Editing a minibinder against Csm2

The target is the bacterial CRISPR system Cms protein Csm2: MNQSGKKEYYSSGGRGGHGYKQGSGMGAQDREDSWSRRRGEELKDLSKIDAAKIVEISDDVGKRLKEADLKINQIRRFLDEVRQIESDLKRGRFNPDRIILLRPKLAYAVGRQPKVKDLMNVLDPALQSGAKSEENFNKLLRLIEGIVAYHRYYGGSN

The starting minibinder is: SEELALAKANARMFERFLGHPERFTESEREYYRRAVAVYRRELKRGRITPEAKRELIRLAREASR

Co-folded model of the target and the binder:
């Protein structure tokens, strides 16, 4: 684990601090992004992530995205793309560029629906790492499958 | 191997879901039961065959229509 002591510096010690003095918001923004950016940081190198960690992250991400009211189909469309790449892999055609090209699709989806931003923060590092080898790609696929599955487990729908 | 560890983790996940049947439709429960059967069969054999992977993909797509 990277222990760079201030990875989520607590500058905002007061959420209390917040909607009310306002017009001039503060450290709350750093904290709004921190869970999905932290999970994304953990996924920067899938070769260092075991199955238990994939499950843990997918459980947490699925729950949080459902709580944020991101609809399951917003996640499932990326799963469908990754499954098509897996199908091509089995025909001897592992093309990492197809994985990398999902990154701008995520960014475009955020532009249309800001609720997708946390999904992008998690998946963008995982897509980059998943493109580096077939082993990493298999972990990427399991991660996205788990996110969809746990989103549904926590009550998610279309 | 890592592939087997991922398969075991997925089997355990779906078994957990089957412990909460009220959260799911019958179609979803049937998918989880079939997927667990495939994973556990392959885990006993010590490998995940390409045919099993294709079967798992087909089952998932049928369930999510």
């Amino acid at each position: 684990m990277n222990q760079s002591g201030k990875k989520e510096y607590y500058s905002s010690g007061g959420r209390g601090g917040h909607g009310y003095k306002q017009g001039s918001g503060m450290g709350a923004q750093d904290r709004e992004d921190s869970w999905s950016r932290r999970r994304g940081e953990e996924l920067k190198d899938l070769s260092k992530i075991d199955a238990a960690k994939i499950v843990e992250i997918s459980d947490d991400v699925g729950k949080r995205l459902k709580e944020a009211d991101l609809k399951i189909n917003q996640i499932r469309r990326f799963l469908d793309e990754v499954r098509q790449i897996e199908s091509d892999l089995k025909r001897g055609r592992f093309n990492p560029d197809r994985i990398i090209l999902l990154r701008p699709k995520l960014a475009y989806a955020v532009g249309r629906q800001p609720k997708v931003k946390d999904l992008m923060n998690v998946l963008d590092p995982a897509l980059q790492s998943g493109a580096k080898s077939e082993e990493n790609f298999n972990k990427l696929l399991r991660l996205i499958e788990g996110i969809v599955a746990y989103h549904r487990y926590y009550g998610g729908s279309n | 191997s890592e592939e087997l560890a991922l398969a075991k983790a997925n089997a355990r996940m779906f078994e957990r879901f089957l412990g909460h049947p009220e959260r799911f439709t019958e179609s979803e429960r049937e998918y989880y039961r079939r997927a667990v059967a495939v994973y556990r069969r392959e885990l006993k054999r010590g490998r995940i065959t390409p045919e099993a992977k294709r079967e798992l993909i087909r089952l998932a797509r049928e369930a999510s229509r």

All structures and binding effects here come from computation, not from measurement.

What happens on changing alanine 5 to valine in the binder's first helix?

Prediction: The mutant ranks far lower than the parent sequence, the best design so far. Either side chain only grazes target Ala51, so contacts do not explain the drop. Valine branches at its beta carbon, next to the backbone, which may suit the helix poorly.

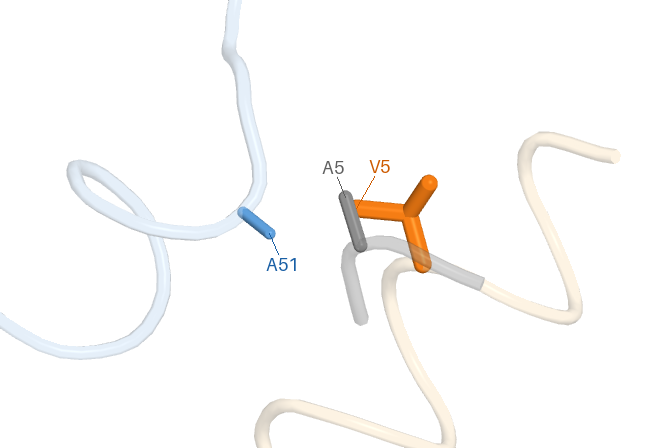
Alanine 5 to valine beside target Ala51, with the old side chain gray, the new one orange and target residues blue. In every panel, a dashed line is a polar contact in that particular model; the discussion ignores those that don't recur across predictions.

What about phenylalanine 17 to isoleucine, further along that helix?

Prediction: It underperforms badly in silico. The binder's Phe17 rests against target Ala149, Tyr150 and Tyr153, whereas the mutant cannot be placed reliably on the target. This tyrosine-rich patch probably needs a flat ring as well as hydrophobicity.

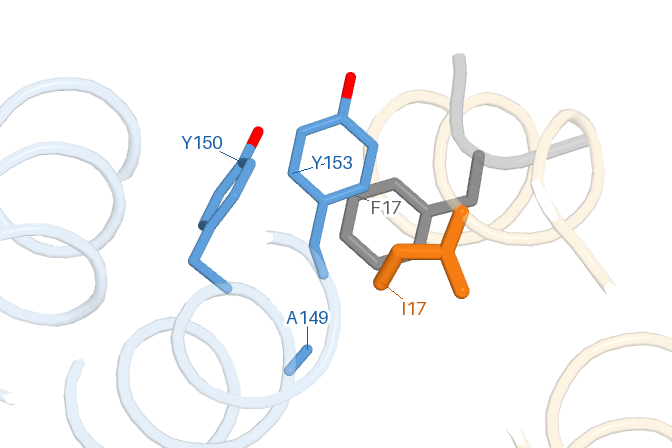
Phenylalanine 17 to isoleucine, with target Ala149, Tyr150 and Tyr153.

How does tyrosine 32 to alanine fare in the second helix?

Prediction: The ranking falls sharply. The binder's Tyr32 only brushes target Arg152, yet without it the complex becomes uncertain. So light a contact hardly accounts for this, and the ring may instead support the binder's own fold.

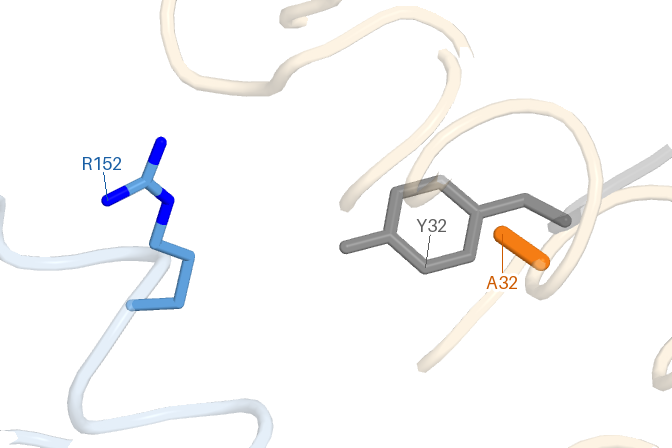
Tyrosine 32 to alanine, with target Arg152.

Back in the first helix, what follows from alanine 9 to valine?

Prediction: This mutant ranks much lower. The binder's Ala9 lies at the edge of contact with target Ala51 and Val55, and valine leaves no dependable binding arrangement. Its branched shape may fit awkwardly here.

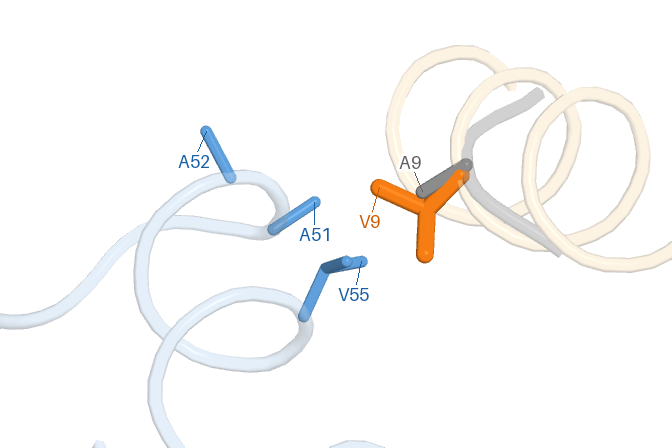
Alanine 9 to valine, with target Ala51, Ala52 and Val55.

What does methionine 13 to phenylalanine do, one turn along?

Prediction: It underperforms in silico by a wide margin. The binder's Met13 nestles against target Ala149 and Tyr150, while the mutant has no convincing placement. A flexible chain can presumably follow this surface where a rigid ring cannot.

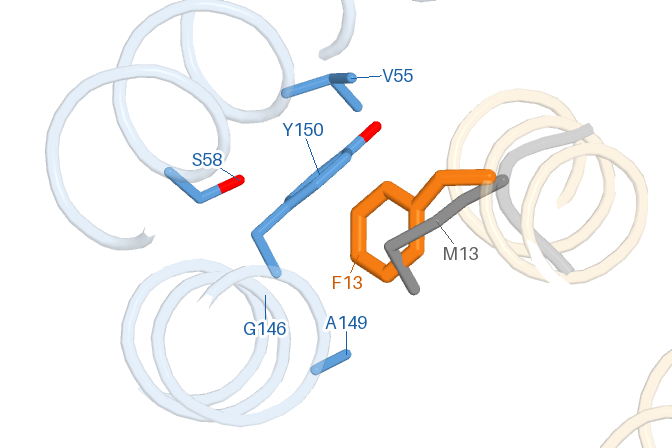
Methionine 13 to phenylalanine, with target Val55, Ser58, Gly146, Ala149 and Tyr150.

And phenylalanine 14 to tyrosine, next door?

Prediction: The mutant outperforms the parent sequence in silico and replaces it. The binder's Phe14 makes no lasting contact with the target, but tyrosine just reaches target Glu145. Its hydroxyl may suit that charged neighbor, though the touch is too faint to establish the cause.

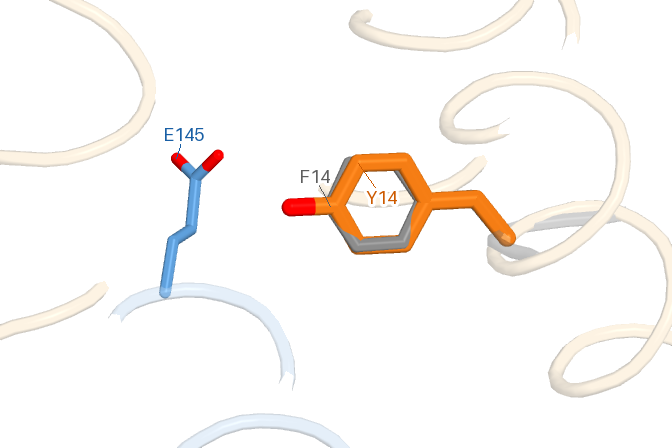
Phenylalanine 14 to tyrosine, with target Glu145.

How does histidine 20 to lysine compare, in the loop after the first helix?

Prediction: It ranks far lower. Both side chains lie against target Tyr153, and binder Arg23 gains contact with target Gly155. However, binder Asn10 loses its hydrogen bond to target Glu145, binder Met13 leaves target Ala149, and the backbone of binder Arg23 lets go of target Arg152. The histidine ring may help seat the whole interface.

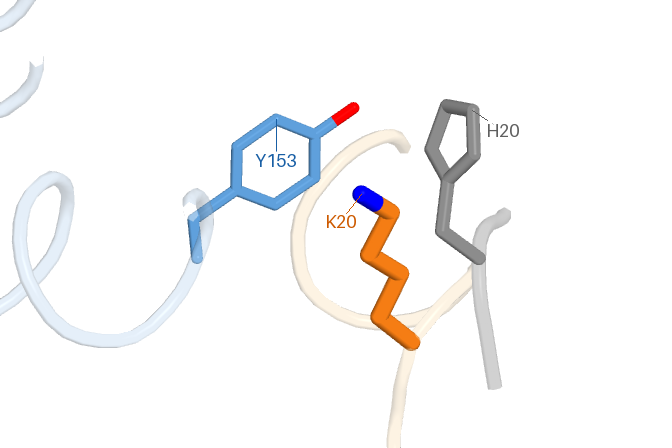
Histidine 20 to lysine, with target Tyr153.

What comes of alanine 9 to methionine in the first helix?

Prediction: The ranking is essentially unchanged, and the parent sequence stays. Where alanine skims target Ala51 and Val55, methionine settles against both and reaches target Ala52. There is evidently room for a long, flexible chain, but the added contact earns nothing.

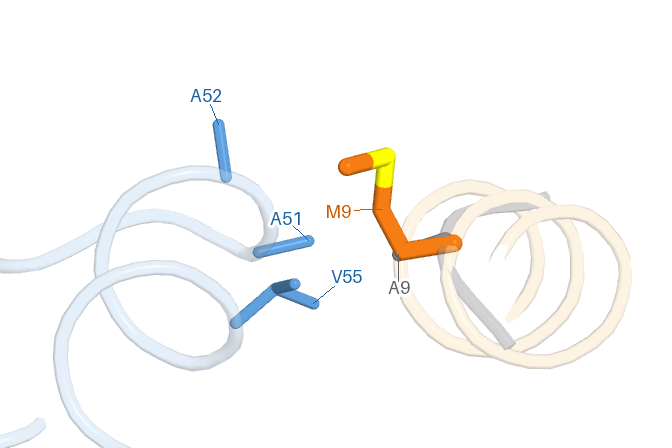
Alanine 9 to methionine, with target Ala51, Ala52 and Val55.

And alanine 9 to isoleucine?

Prediction: This one underperforms heavily in silico. Isoleucine meets target Ala51 and Val55 more fully than alanine does, and binder Ile57 picks up target Glu86. Since valine also ranks far lower and methionine holds level, beta branching is a likelier problem than size.

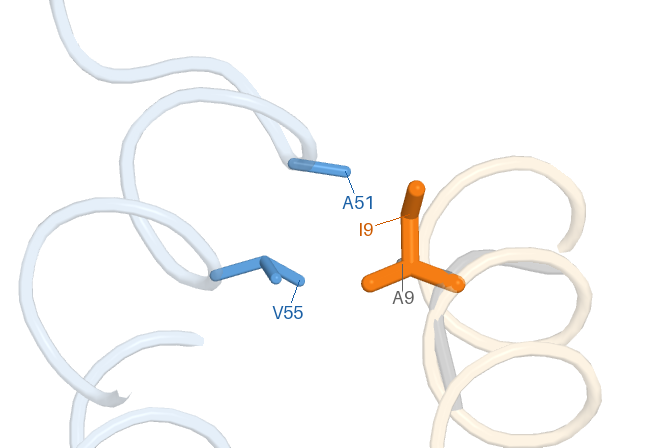
Alanine 9 to isoleucine, with target Ala51 and Val55.

In the third helix, what is the effect of lysine 53 to glutamate?

Prediction: The mutant ranks higher and becomes the parent sequence, keeping Tyr14. The binder's Lys53 sits marginally in contact with target Lys90, a like charge. Glutamate lies against that lysine and forms a salt bridge, so replacing repulsion with attraction plausibly explains the gain.

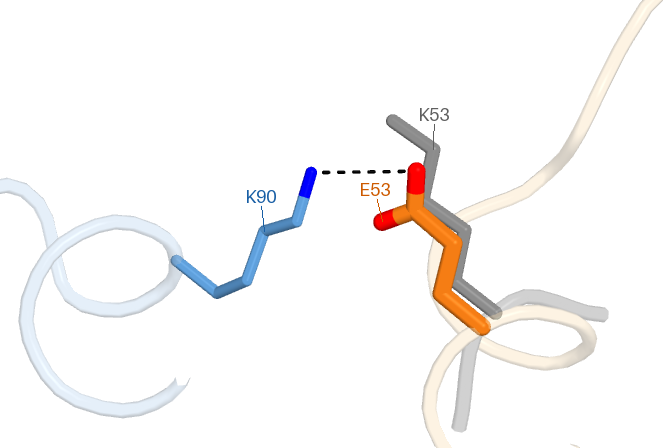
Lysine 53 to glutamate, with target Lys90.

With Glu53 in place, how does the loop edit histidine 20 to lysine fare?

Prediction: Again it ranks far lower. Lysine still touches target Tyr153 but lacks the hydrogen bond histidine now makes to it, and the earlier losses at target Glu145, Ala149 and Arg152 recur. New links from binder Arg23 to target Tyr154 and Gly155, and from binder Tyr39 to target Arg142, apparently cannot compensate.

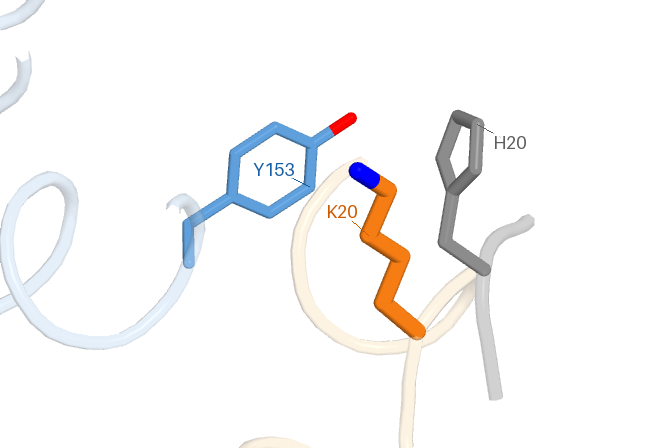
Histidine 20 to lysine in the Glu53 background, with target Tyr153.

What about alanine 60 to glycine in the third helix?

Prediction: It underperforms in silico. Alanine grazes target Arg83, whereas the glycine backbone hydrogen bonds to it. Other contacts appear too, but binder Leu6 leaves target Arg142, binder Met13 shifts from target Ala149 to Gly146, and binder His20 loses its bond to target Tyr153. Glycine's flexibility may loosen the helix.

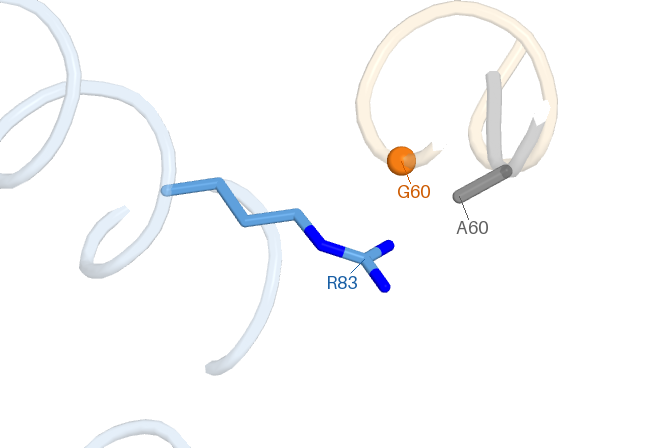
Alanine 60 to glycine, with target Arg83.

Where does asparagine 10 to threonine, in the first helix, rank?

Prediction: Far below the parent sequence. The binder's Asn10 hydrogen bonds to target Glu145, while threonine merely brushes target Arg142. Despite some new packing along the helix, binder Met13 loses target Ala149 and the backbone of binder Arg23 loses target Arg152. Threonine is probably too short to replace the amide.

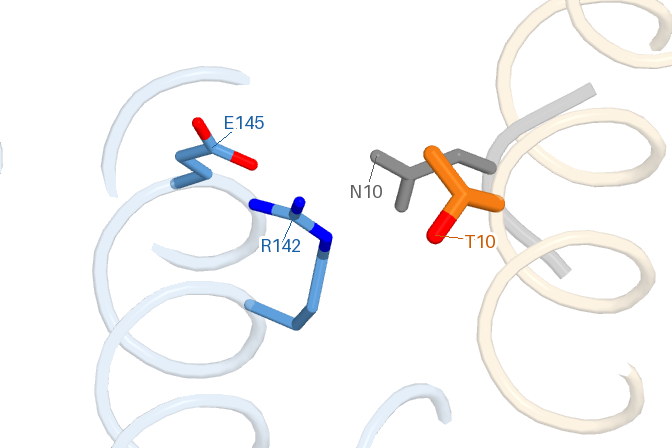
Asparagine 10 to threonine, with target Arg142 and Glu145.

How does phenylalanine 24 to tryptophan do in the loop?

Prediction: It underperforms severely in silico. The binder's Phe24 fits against target Arg152 and Tyr153, but with tryptophan no trustworthy complex emerges. The larger ring system may overcrowd that space.

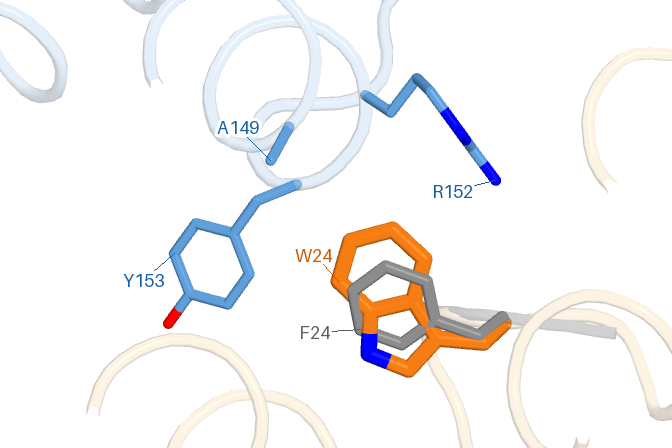
Phenylalanine 24 to tryptophan, with target Ala149, Arg152 and Tyr153.

What follows from arginine 16 to histidine in the first helix?

Prediction: The mutant ranks much lower. The binder's Arg16 forms a salt bridge with target Asp59 and leans on target Tyr153. Histidine keeps the tyrosine contact and hydrogen bonds to it, but the salt bridge disappears, as does binder His20's bond to that tyrosine. A short, mostly neutral ring seems a poor substitute for arginine's reach and charge.

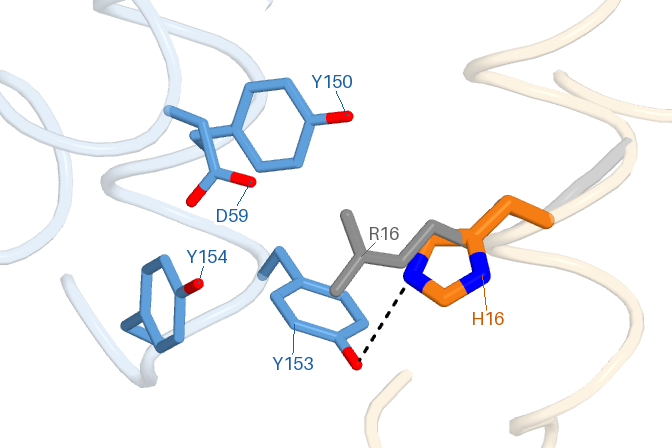
Arginine 16 to histidine, with target Asp59, Tyr150, Tyr153 and Tyr154.

And glutamate 2 to tryptophan, at the start of that helix?

Prediction: It ranks lower. Tryptophan spreads over target Asp50, Ala51, Ile54 and Lys139, but gives up glutamate's salt bridge to Lys139. Binder Arg16 gains a hydrogen bond to target Tyr153, while binder Asn10 and Glu53 lose their links to target Glu145 and Lys90. The polar pairings seem worth more than the extra surface.

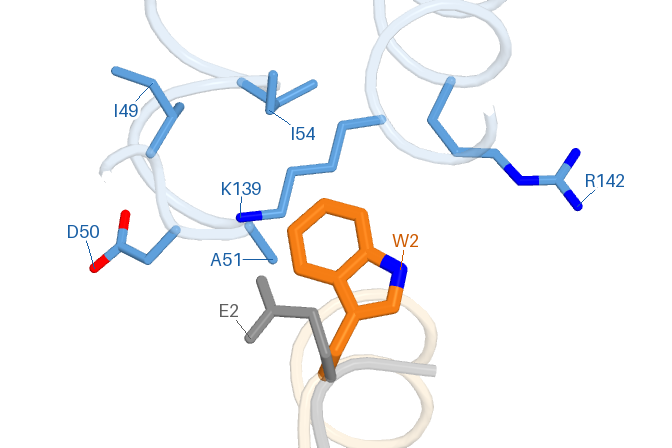
Glutamate 2 to tryptophan, with target Ile49, Asp50, Ala51, Ile54, Lys139 and Arg142.

In the second helix, what does glutamate 28 to glutamine do?

Prediction: The ranking drops steeply. The binder's Glu28 forms a salt bridge with target Arg152, which neutral glutamine scarcely meets. The backbone bond from binder Arg23 to that arginine also goes, though binder Leu6 gains target Lys139. Glutamate may hold the arginine in position for the loop.

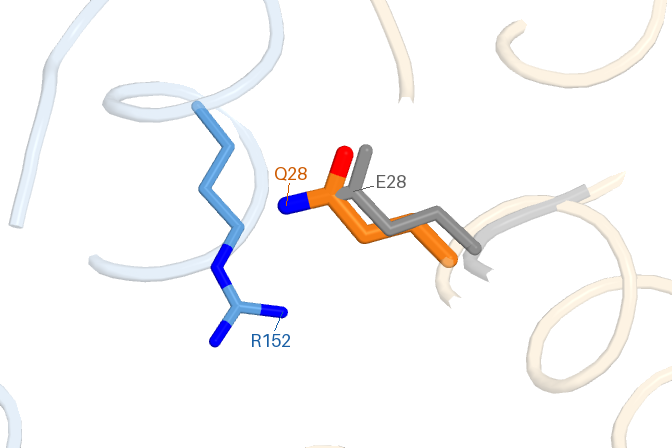
Glutamate 28 to glutamine, with target Arg152.

What about glutamate 28 to aspartate?

Prediction: It too underperforms greatly in silico. Aspartate keeps the salt bridge to target Arg152, yet binder Arg23 again loses its backbone bond there. Binder Arg16 replaces His20 in hydrogen bonding to target Tyr153, and binder Glu53 trades its bridge to target Lys90 for Arg142, nearing the like-charged target Glu86. Length apparently matters alongside charge.

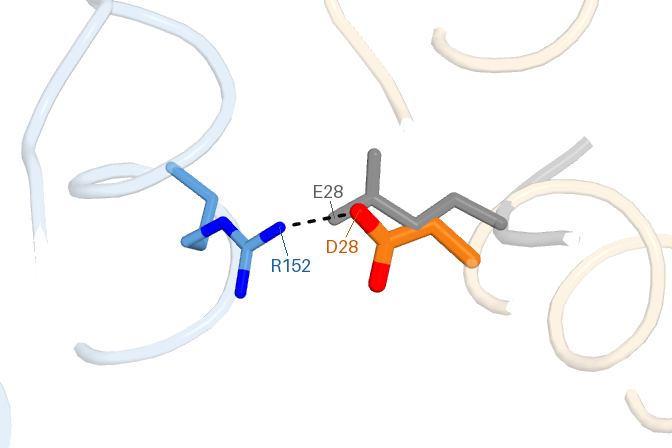
Glutamate 28 to aspartate, with target Arg152.

How does leucine 6 to valine fare in the first helix?

Prediction: The mutant ranks far lower. The binder's Leu6 lies against target Ala51, Asn138 and Arg142, and valine leaves the binding position unresolved. The shorter, beta-branched side chain probably cannot span these residues.

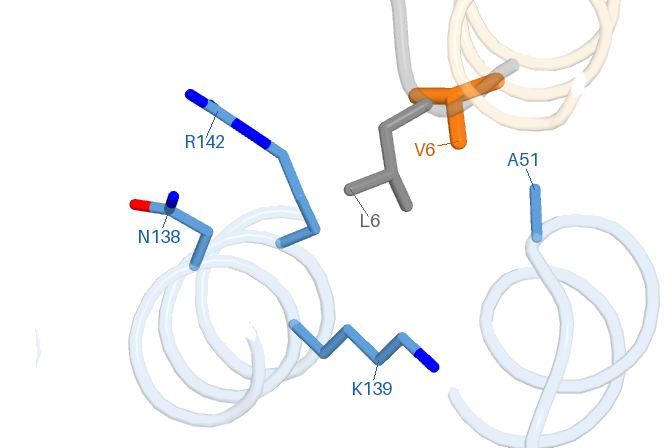
Leucine 6 to valine, with target Ala51, Asn138, Lys139 and Arg142.

The best design carries phenylalanine 14 to tyrosine and lysine 53 to glutamate, and ranks higher than the start with a confidently predicted interface: SEELALAKANARMYERFLGHPERFTESEREYYRRAVAVYRRELKRGRITPEAERELIRLAREASR

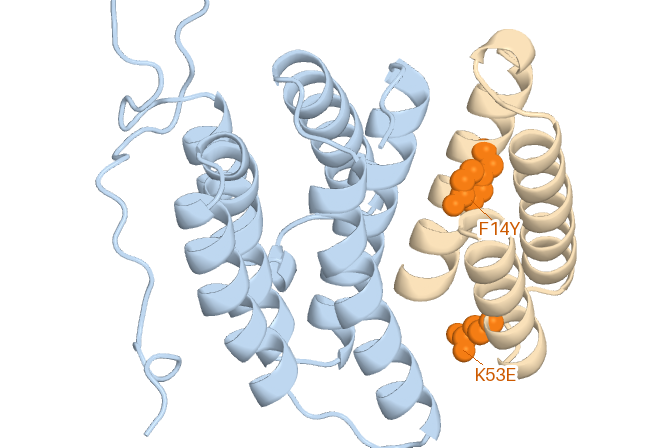
The final complex, with the target pale blue, the binder pale orange and the changed side chains as orange spheres.

What does this target want from a binder?

The predictions favor a close fit around target Ala149, Tyr150, Arg152 and Tyr153, supplied by the binder's flexible Met13, the rings of Phe17, His20 and Phe24, and hydrogen bonds from Arg23. Near target Ala51 and Arg142, they favor leucine at binder position 6.

They also favor opposite charges with enough reach: binder Glu2 with target Lys139, Arg16 with Asp59, Glu28 with Arg152, and Glu53 with Lys90. Target Glu145 is best served by the binder's Asn10 amide, with tyrosine preferred at position 14. Binder Tyr32 is worth keeping despite its faint contact.

The predictions argue against beta-branched substitutions at binder positions 5, 6, 9, 10 and 17, added ring bulk at 13 or 24, glycine at 60, and a positive charge facing target Lys90. Extra contact alone brings no predicted gain in these mutants, and often comes at the cost of existing hydrogen bonds and salt bridges.